# Side-chain choices in a minibinder against a RinA family regulator

Our target was a phage transcriptional regulator of the RinA family, possibly a single domain of it.

Target sequence: MTKEQLKKYRGWKQNIGILEKEISNMLGETVHDFGHDYSKGFKKVVHLDGFNQELYERRLKKLSELEARIRKVESWIESIEDDRLRFVIRSRYTEDRTWRWIARKLGNVSEEYVRIVIHDRSFEKK

Starting binder: QESENLTRVLKSLTRRAERVAESGDLSDEQKLKQLDKIGRAMYSAIRIHAEVEEEAEAEDAAEQ

The predicted pose of the binder on its target:
């Protein structure tokens, strides 16, 4: 697993969010305000007459592919034997935490120690 | 394996099927037509998830 692949995790998560919304819209699901949605003729509807099955399947396939990439990254992170390194990598790349936040959580280490000694060194030794 | 997105899609389609069944605006024939389309969409979600899982597993094997 490379640093560049880990950096793609956030973009994949963002794309998943977009696809989820696109698929939800195709399925006719709406965010309802309990003040007015059900009183109008567009409540719900249940029609799939304009449903584009091919586009739906393409979006589902891409969503599933991104999920598989996400799981691969997550599985690799959980396979890291060193507890501190695993926490640092997970916090940085899957939870988007800052070096400062990570250092505070670990306790008794500086931001620089986390970034250089724990994180950067782990990628220099292949 | 576990897919939160597959579960969400299936739950959404289930809710849609419930709205079709409860609709006062659709004839019985229209209800059956819509439920058939919903069923096909459910099947697609399951099938595509399984296909992608197989492809991902094959890719993992090839990377070793």
């Amino acid at each position: 697993m490379t640093k560049e692949q880990l950096k793609k995790y956030r973009g994949w998560k963002q794309n998943i969010g977009i696809l989820e919304k696109e698929i939800s819209n195709m399925l006719g699901e709406t965010v309802h305000d309990f003040g007015h949605d059900y009183s109008k003729g567009f409540k719900k509807v249940v029609h799939l007459d304009g449903f584009n099955q091919e586009l739906y399947e393409r979006r589902l396939k891409k969503l599933s592919e991104l999920e598989a990439r996400i799981r691969k990254v997550e599985s690799w992170i959980e396979s890291i034997e060193d507890d501190r390194l695993r926490f640092v990598i997970r916090s940085r790349y899957t939870e988007d935490r800052t070096w400062r936040w990570i250092a505070r959580k670990l306790g008794n280490v500086s931001e620089e120690y986390v970034r250089i000694v724990i994180h950067d060194r782990s990628f220099e030794k292949k | 394996q576990e897919s939160e997105n597959l579960t969400r899609v299936l739950k959404s389609l289930t809710r849609r099927a419930e709205r079709v069944a409860e609709s006062g605006d659709l004839s019985d024939e229209q209800k059956l037509k819509q439920l058939d389309k919903i069923g096909r969409a459910m099947y697609s979600a399951i099938r595509i998830h399984a296909e992608v899982e197989e492809e991902a597993e094959a890719e993992d094997a090839a990377e070793q």

All structures here came from models, and every effect on binding was predicted from them rather than measured.

## 1. S44N/E53V

We begin in the binder's second helix, where the S44N/E53V variant was predicted to bind less tightly than its parent, the starting design. S44 had hydrogen-bonded to the target's Q53 and E57; asparagine kept only the bond to E57. E53 had formed a salt bridge with the target's R71, which uncharged valine could not replace. Either loss may have mattered, and neither mutation was kept.

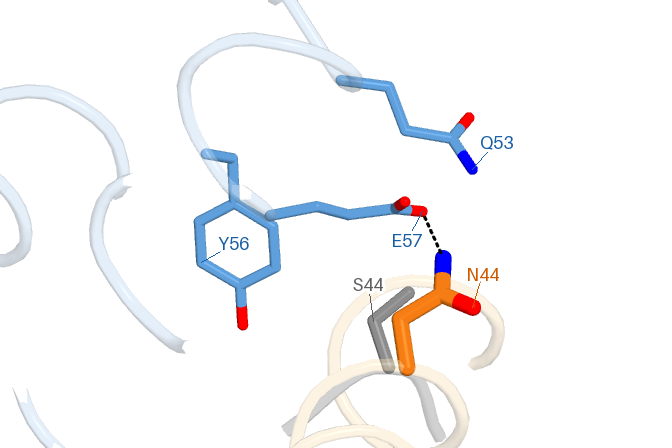
S44N beside target residues Q53, Y56 and E57, with the old side chain gray, the new one orange and the target's residues blue. In every panel, a dashed line is a polar contact in that particular model; only those that persist from model to model count as bonds in the text.

## 2. V52R

With V52R, the binder was expected to bind far less tightly. V52, on the second helix, had rested against the target's S64 and E65. You might expect arginine to pair with that glutamate, but the variant could not be placed reliably on the target. Perhaps there was too little room for a long side chain.

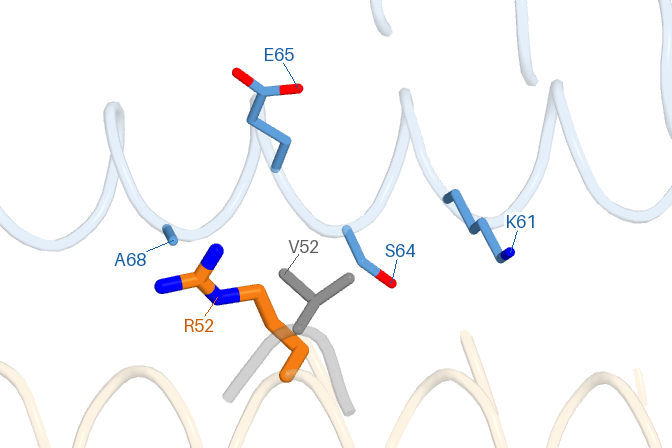
V52R with the target's K61, S64, E65 and A68.

## 3. V52L/E63P

With V52L/E63P, the modelled complex seemed much more loosely bound, and its arrangement was uncertain. Leucine added bulk where valine had met the target's S64 and E65. Proline removed the charge behind a salt bridge to the target's K72 and may have frayed the end of the second helix. We cannot separate those effects.

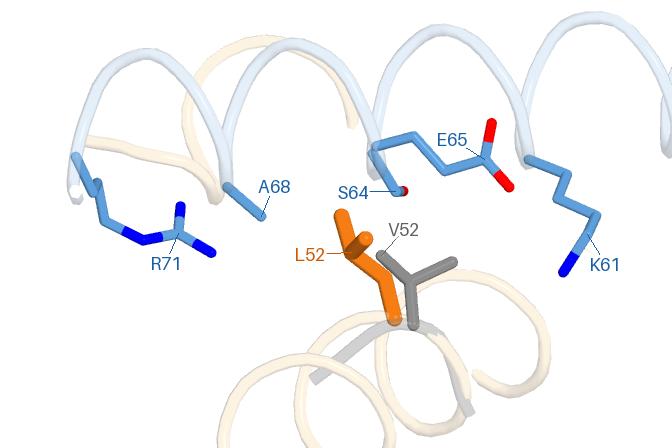
V52L laid onto the parent's pose, near target residues K61, S64, E65 and A68.

## 4. I48H

I48H was a large predicted regression from the parent. I48, on the second helix, had nestled against the target's E57, L60 and K61. Remember that glutamate and lysine have hydrocarbon stems, which can form a greasy surface with a neighbouring leucine. A flat, polar histidine probably suited that surface poorly, although no dependable binding geometry emerged.

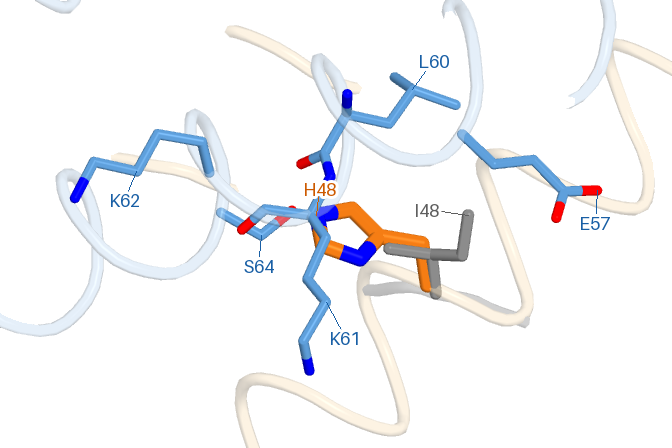
I48H superimposed on the parent's pose, with the target's E57, L60 and K61.

## 5. K37F

Introduced into the second helix, K37F improved the predicted affinity. Lysine had leaned on the target's L48; phenylalanine kept that contact and also reached the target's F51. Both are hydrophobic loop residues, and an aromatic ring plausibly covered them better than a flexible, charged chain. This design became the parent.

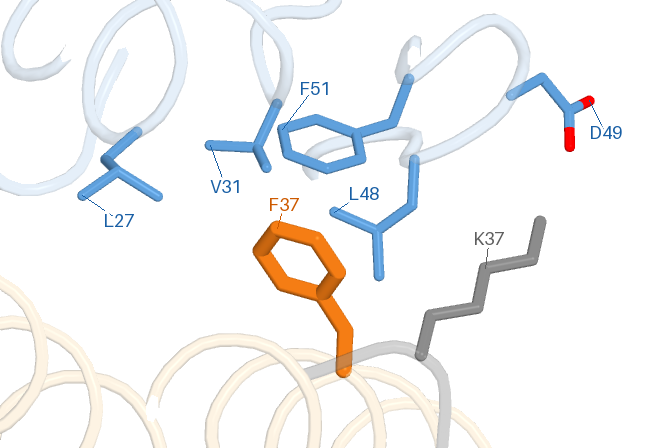
K37F among target residues L27, V31, L48 and F51.

## 6. V9W/D25L

Judged against the new parent, V9W/D25L greatly diminished the computed binding. V9, on the first helix, had only grazed the target's I23, Y56 and L60, while D25, in the binder's connecting loop, had no consistent partner. The variant found no convincing placement. Tryptophan may have overfilled the space, or losing aspartate may have unsettled the loop.

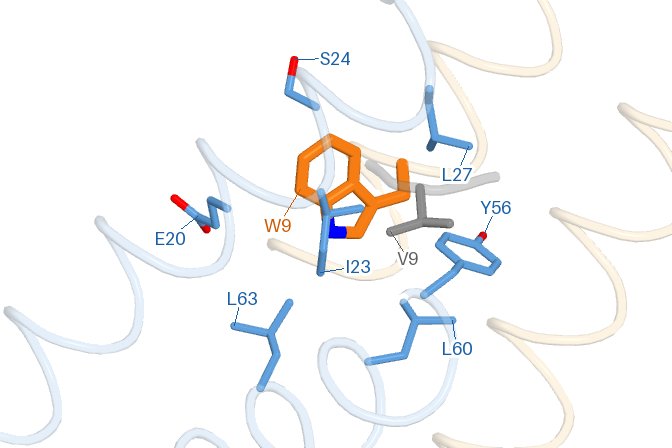
V9W with the target's I23, L27, Y56, L60 and L63.

## 7. I48R

The I48R variant was predicted to bind far less tightly than the parent. Arginine could in principle have paired with the target's E57, but how this variant sat on the target remained unresolved. The likely cost was giving up isoleucine's compact, nonpolar fit against the target's E57, L60 and K61.

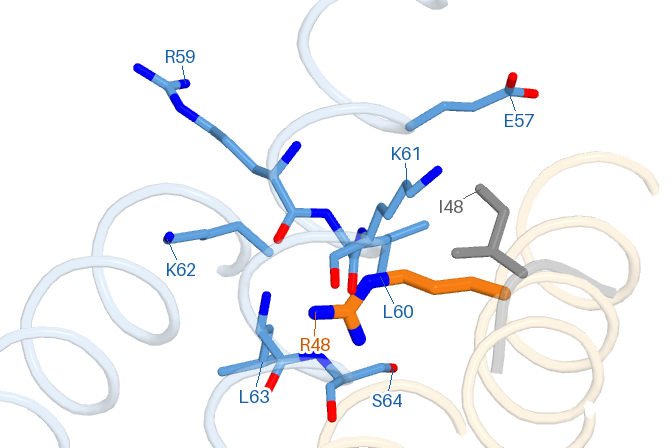
I48R overlaid on the parent's pose, beside target residues E57, L60, K61 and S64.

## 8. L26M/H49N

With L26M/H49N, the binder was expected to bind about as tightly as before. In the loop, methionine kept leucine's contact with the target's V45 but lost Y38. On the second helix, histidine had skimmed the target's S64 and E67, whereas asparagine hydrogen-bonded to S64. The binder's S12 also gained a hydrogen bond to the target's E29. Gains and losses may have cancelled, and the parent stayed.

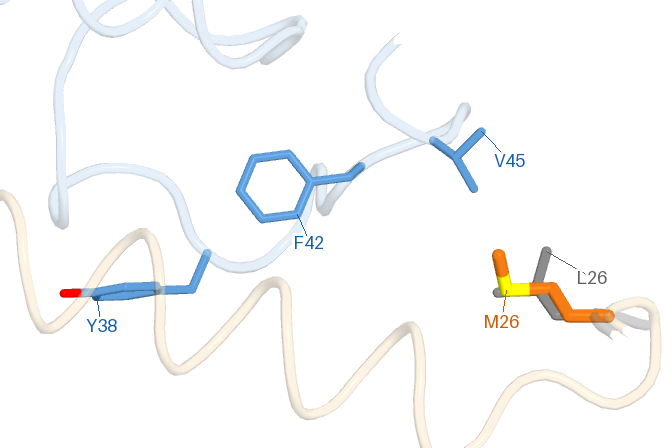
L26M near the target's Y38, F42 and V45.

## 9. R16H/D25L

With R16H/D25L, the predicted complex seemed much more loosely bound. R16, on the first helix, had hydrogen-bonded to the target's backbone at L27 and G28. The shorter histidine merely brushed the target's L27, K44, V45 and V46, though the binder's S12 gained a hydrogen bond to the target's E29. It is tempting to blame histidine, since position 25 had no stable contact before or after, but D25L could have acted through the shape of the binder's loop.

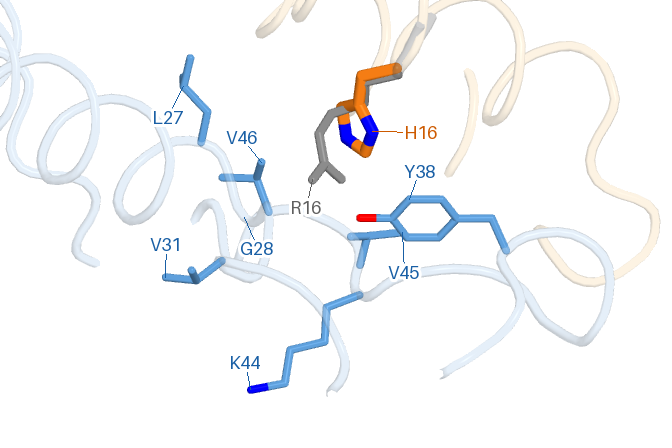
R16H with target residues L27, G28, K44, V45 and V46.

## 10. Q34V

Q34V marked a large step back in predicted binding. Early in the second helix, glutamine had hydrogen-bonded to the backbone of the target's V46 and lain against L48. Valine touched the target's V31 and V46 instead, and the binder's S44 lost its packing against the target's E57. A valine side chain cannot make hydrogen bonds, so the lost link to the backbone is a reasonable suspect.

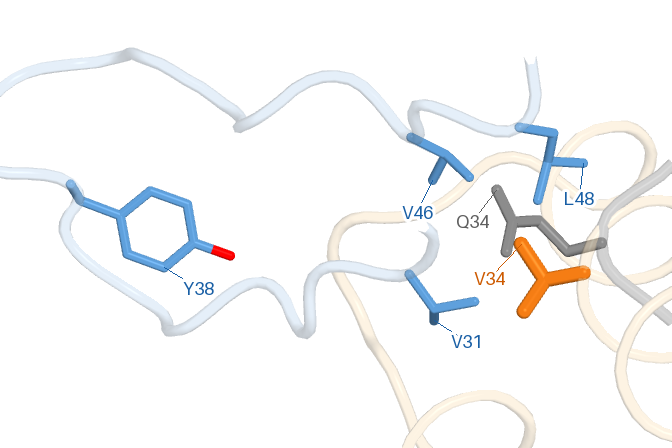
Q34V beside the target's V31, Y38, V46 and L48.

## 11. F37L/H49F

Introduced together, F37L/H49F severely compromised the computed affinity. In the parent, F37 had covered the target's L48 and F51, and H49 had lightly touched its S64 and E67. The variant gave us no trustworthy structure to compare. Removing the ring at 37 could have hurt, as could placing a larger, nonpolar ring near polar residues at 49.

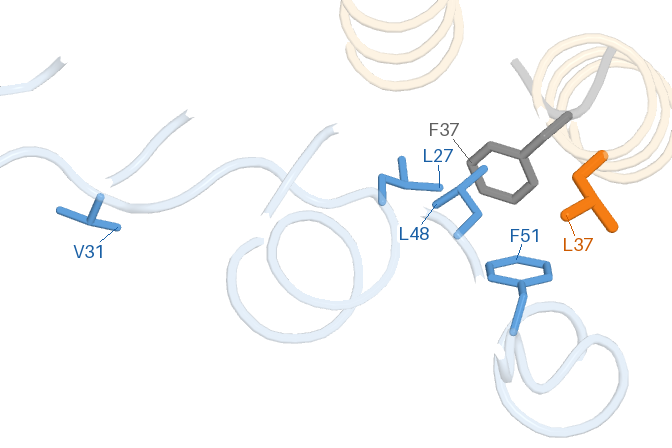
F37L with target residues L27, V31, L48 and F51.

## 12. E4P

Compared with the parent, E4P conferred better predicted binding. The backbone of E4 had hydrogen-bonded to the target's E67, which proline scarcely touched, so the contacts don't explain the gain. But notice the location, at the start of the first helix, where proline's rigidity is often welcome. Removing a negative charge near E67 may also have helped. E4P joined K37F in the parent.

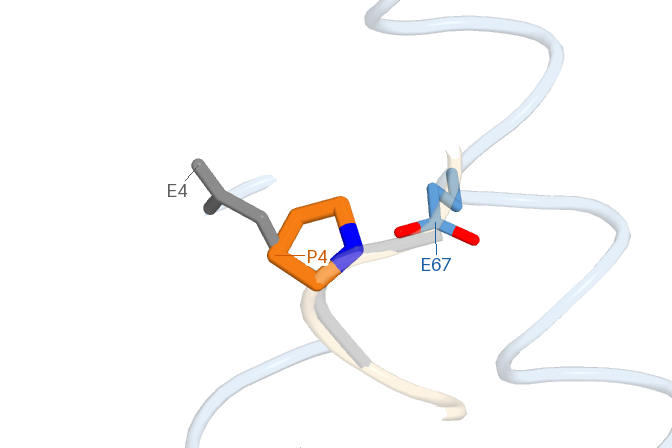
E4P next to the target's E67.

## 13. I48K

The I48K variant was predicted to hold the target far less tightly than the parent did, and it had no well-defined binding mode. Lysine offers a hydrocarbon stem, but it is unbranched and ends in a charge. It presumably could not reproduce isoleucine's fit against the target's E57, L60 and K61.

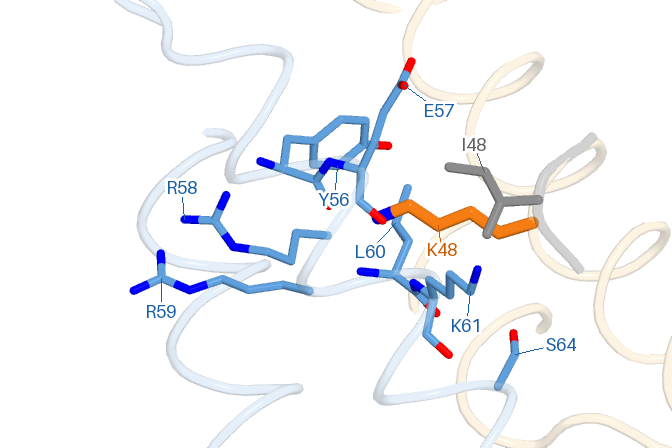
I48K placed on the parent's pose, with target residues Y56, E57, L60 and K61.

## 14. N5A/V9L

With N5A/V9L, both on the first helix, the binder was expected to bind more tightly. Alanine gave up asparagine's side-chain hydrogen bond to the target's E67, while retaining the backbone bond and the packing against the target's L63 and E67. V9 had rested on the target's L60; leucine made glancing contacts across its I23, L27, Y56 and L60.

Those contacts offer no obvious explanation. Both new residues favor helices more than those they replaced, so a steadier helix is one possibility. Neither mutation can take the credit alone, and both passed into the parent.

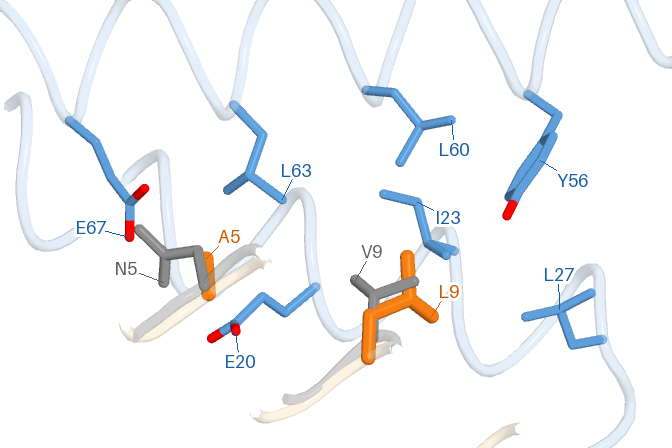
N5A/V9L among the target's I23, L27, Y56, L60, L63 and E67.

## 15. A5F

With A5F, the modelled complex seemed about as tightly bound. Alanine had sat against the target's L63 and E67; phenylalanine spread over its E20, I23, L60 and L63, keeping the backbone bond to E67. Elsewhere, the binder's E55 gained a salt bridge to the target's K61, while the binder's L13 lost contact with the target's L27. The wider reach brought no net benefit, so alanine stayed.

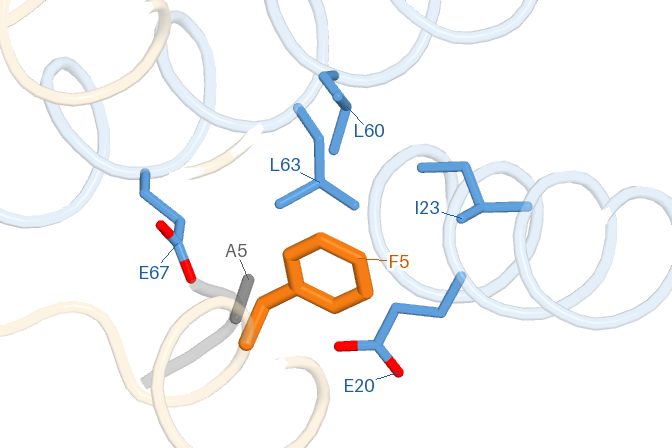
A5F with target residues E20, I23, L60, L63 and E67.

## 16. R47Y

R47Y amounted to no real change in predicted binding. Arginine, on the second helix, had formed a salt bridge with the target's E57, and tyrosine found no lasting partner. That bridge apparently contributed little, as often happens when water competes for the charges. The parent kept R47.

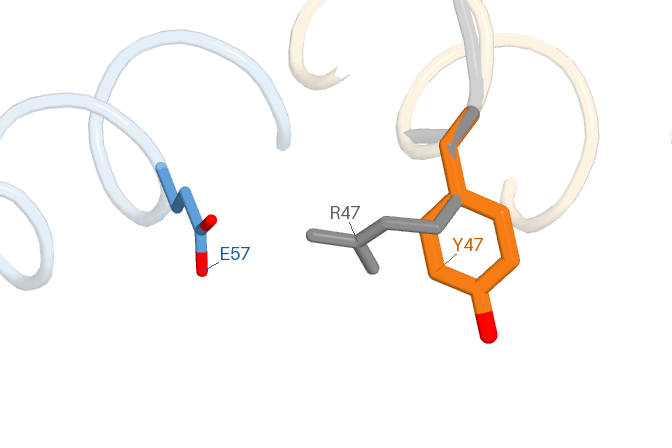
R47Y near the target's E57.

## 17. F37I

Introduced into the binder, F37I lowered the expected affinity. In this parent, phenylalanine had spanned the target's L27, V46, L48 and F51; isoleucine reached only L48 and F51. The binder's L9 gained contact with the target's Y56, and Q34 with the target's H47 and L48 backbone. Meanwhile, S44 lost its hydrogen bond to the target's E57, and V52 its contact with the target's K61. This suggests that the ring's size and shape mattered beyond being hydrophobic, and F37 remained.

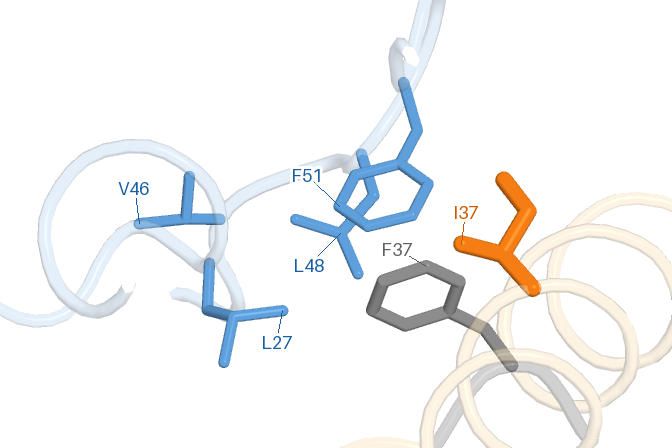
F37I beside target residues L27, V46, L48 and F51.

## 18. R16V

Judged against the parent, R16V left computed binding essentially unchanged. Arginine had bonded to the backbone of the target's L27 and formed a salt bridge with its E29. Valine instead settled against the target's V31 and F34, while the binder's A5 lost its packing on the target's E67. Hydrophobic contact may have compensated for the polar bonds. The mutation was not kept, but it argues against blaming the R16H/D25L result simply on losing arginine.

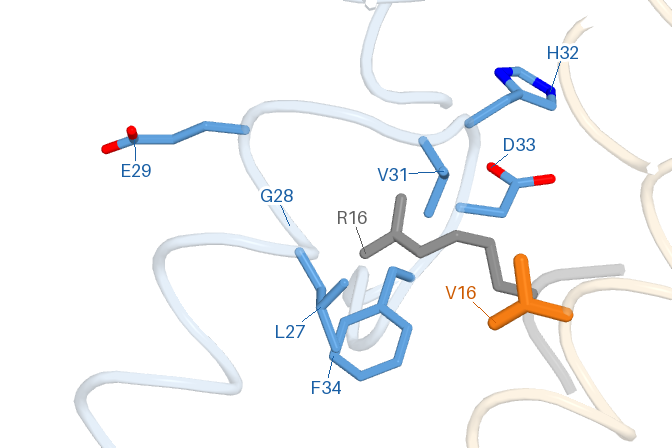
R16V with the target's L27, E29, V31 and F34.

## 19. I48P

The I48P variant was predicted to bind much less tightly than the parent, and its position on the target could not be established. It removed the side chain that had met the target's E57, L60 and K61. Unlike position 4, this site also lay well inside a helix, where proline probably disrupted the backbone hydrogen bonds.

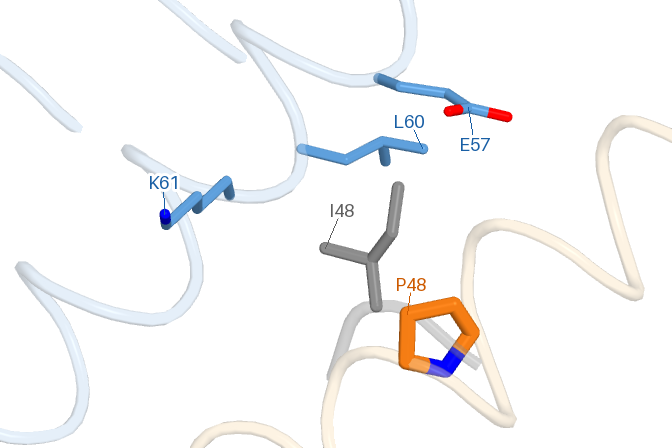
I48P mapped onto the parent's pose, with target residues E57, L60 and K61.

## What this target wants from a binder

The best of the series was design 14, carrying E4P/N5A/V9L/K37F. It was predicted to bind far better than the starting design, with a confidently modelled interface.

Its sequence was: QESPALTRLLKSLTRRAERVAESGDLSDEQKLKQLDFIGRAMYSAIRIHAEVEEEAEAEDAAEQ

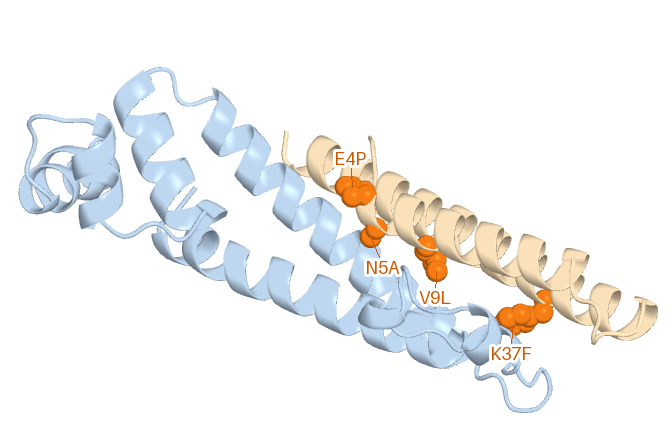
The whole final complex, with the target pale blue, the binder pale orange and the side chains that differ from the start as orange spheres.

So what should you take away? On the binder's second helix, the predictions favored branched, nonpolar side chains: I48 against the target's E57, L60 and K61, and V52 against its K61, S64 and E65. Earlier in that helix, they favored phenylalanine at 37 to cover the target's hydrophobic patch around L48 and F51, and glutamine at 34 to hydrogen-bond to the target's loop backbone. The binder's polar S44 and E53 were worth keeping, although they were only tested together.

On the first helix, the predictions favored proline at 4, with alanine at 5 and leucine at 9 as a pair. There was some freedom too: the binder tolerated phenylalanine at 5, valine at 16 and, on the second helix, tyrosine at 47.

They argued against histidine, positive charge or proline at 48, arginine at 52, valine at 34 and isoleucine at 37. D25L, V9W, F37L, H49F, V52L and E63P deserve caution, but each appeared only alongside another mutation, so its own effect on predicted binding remained unresolved.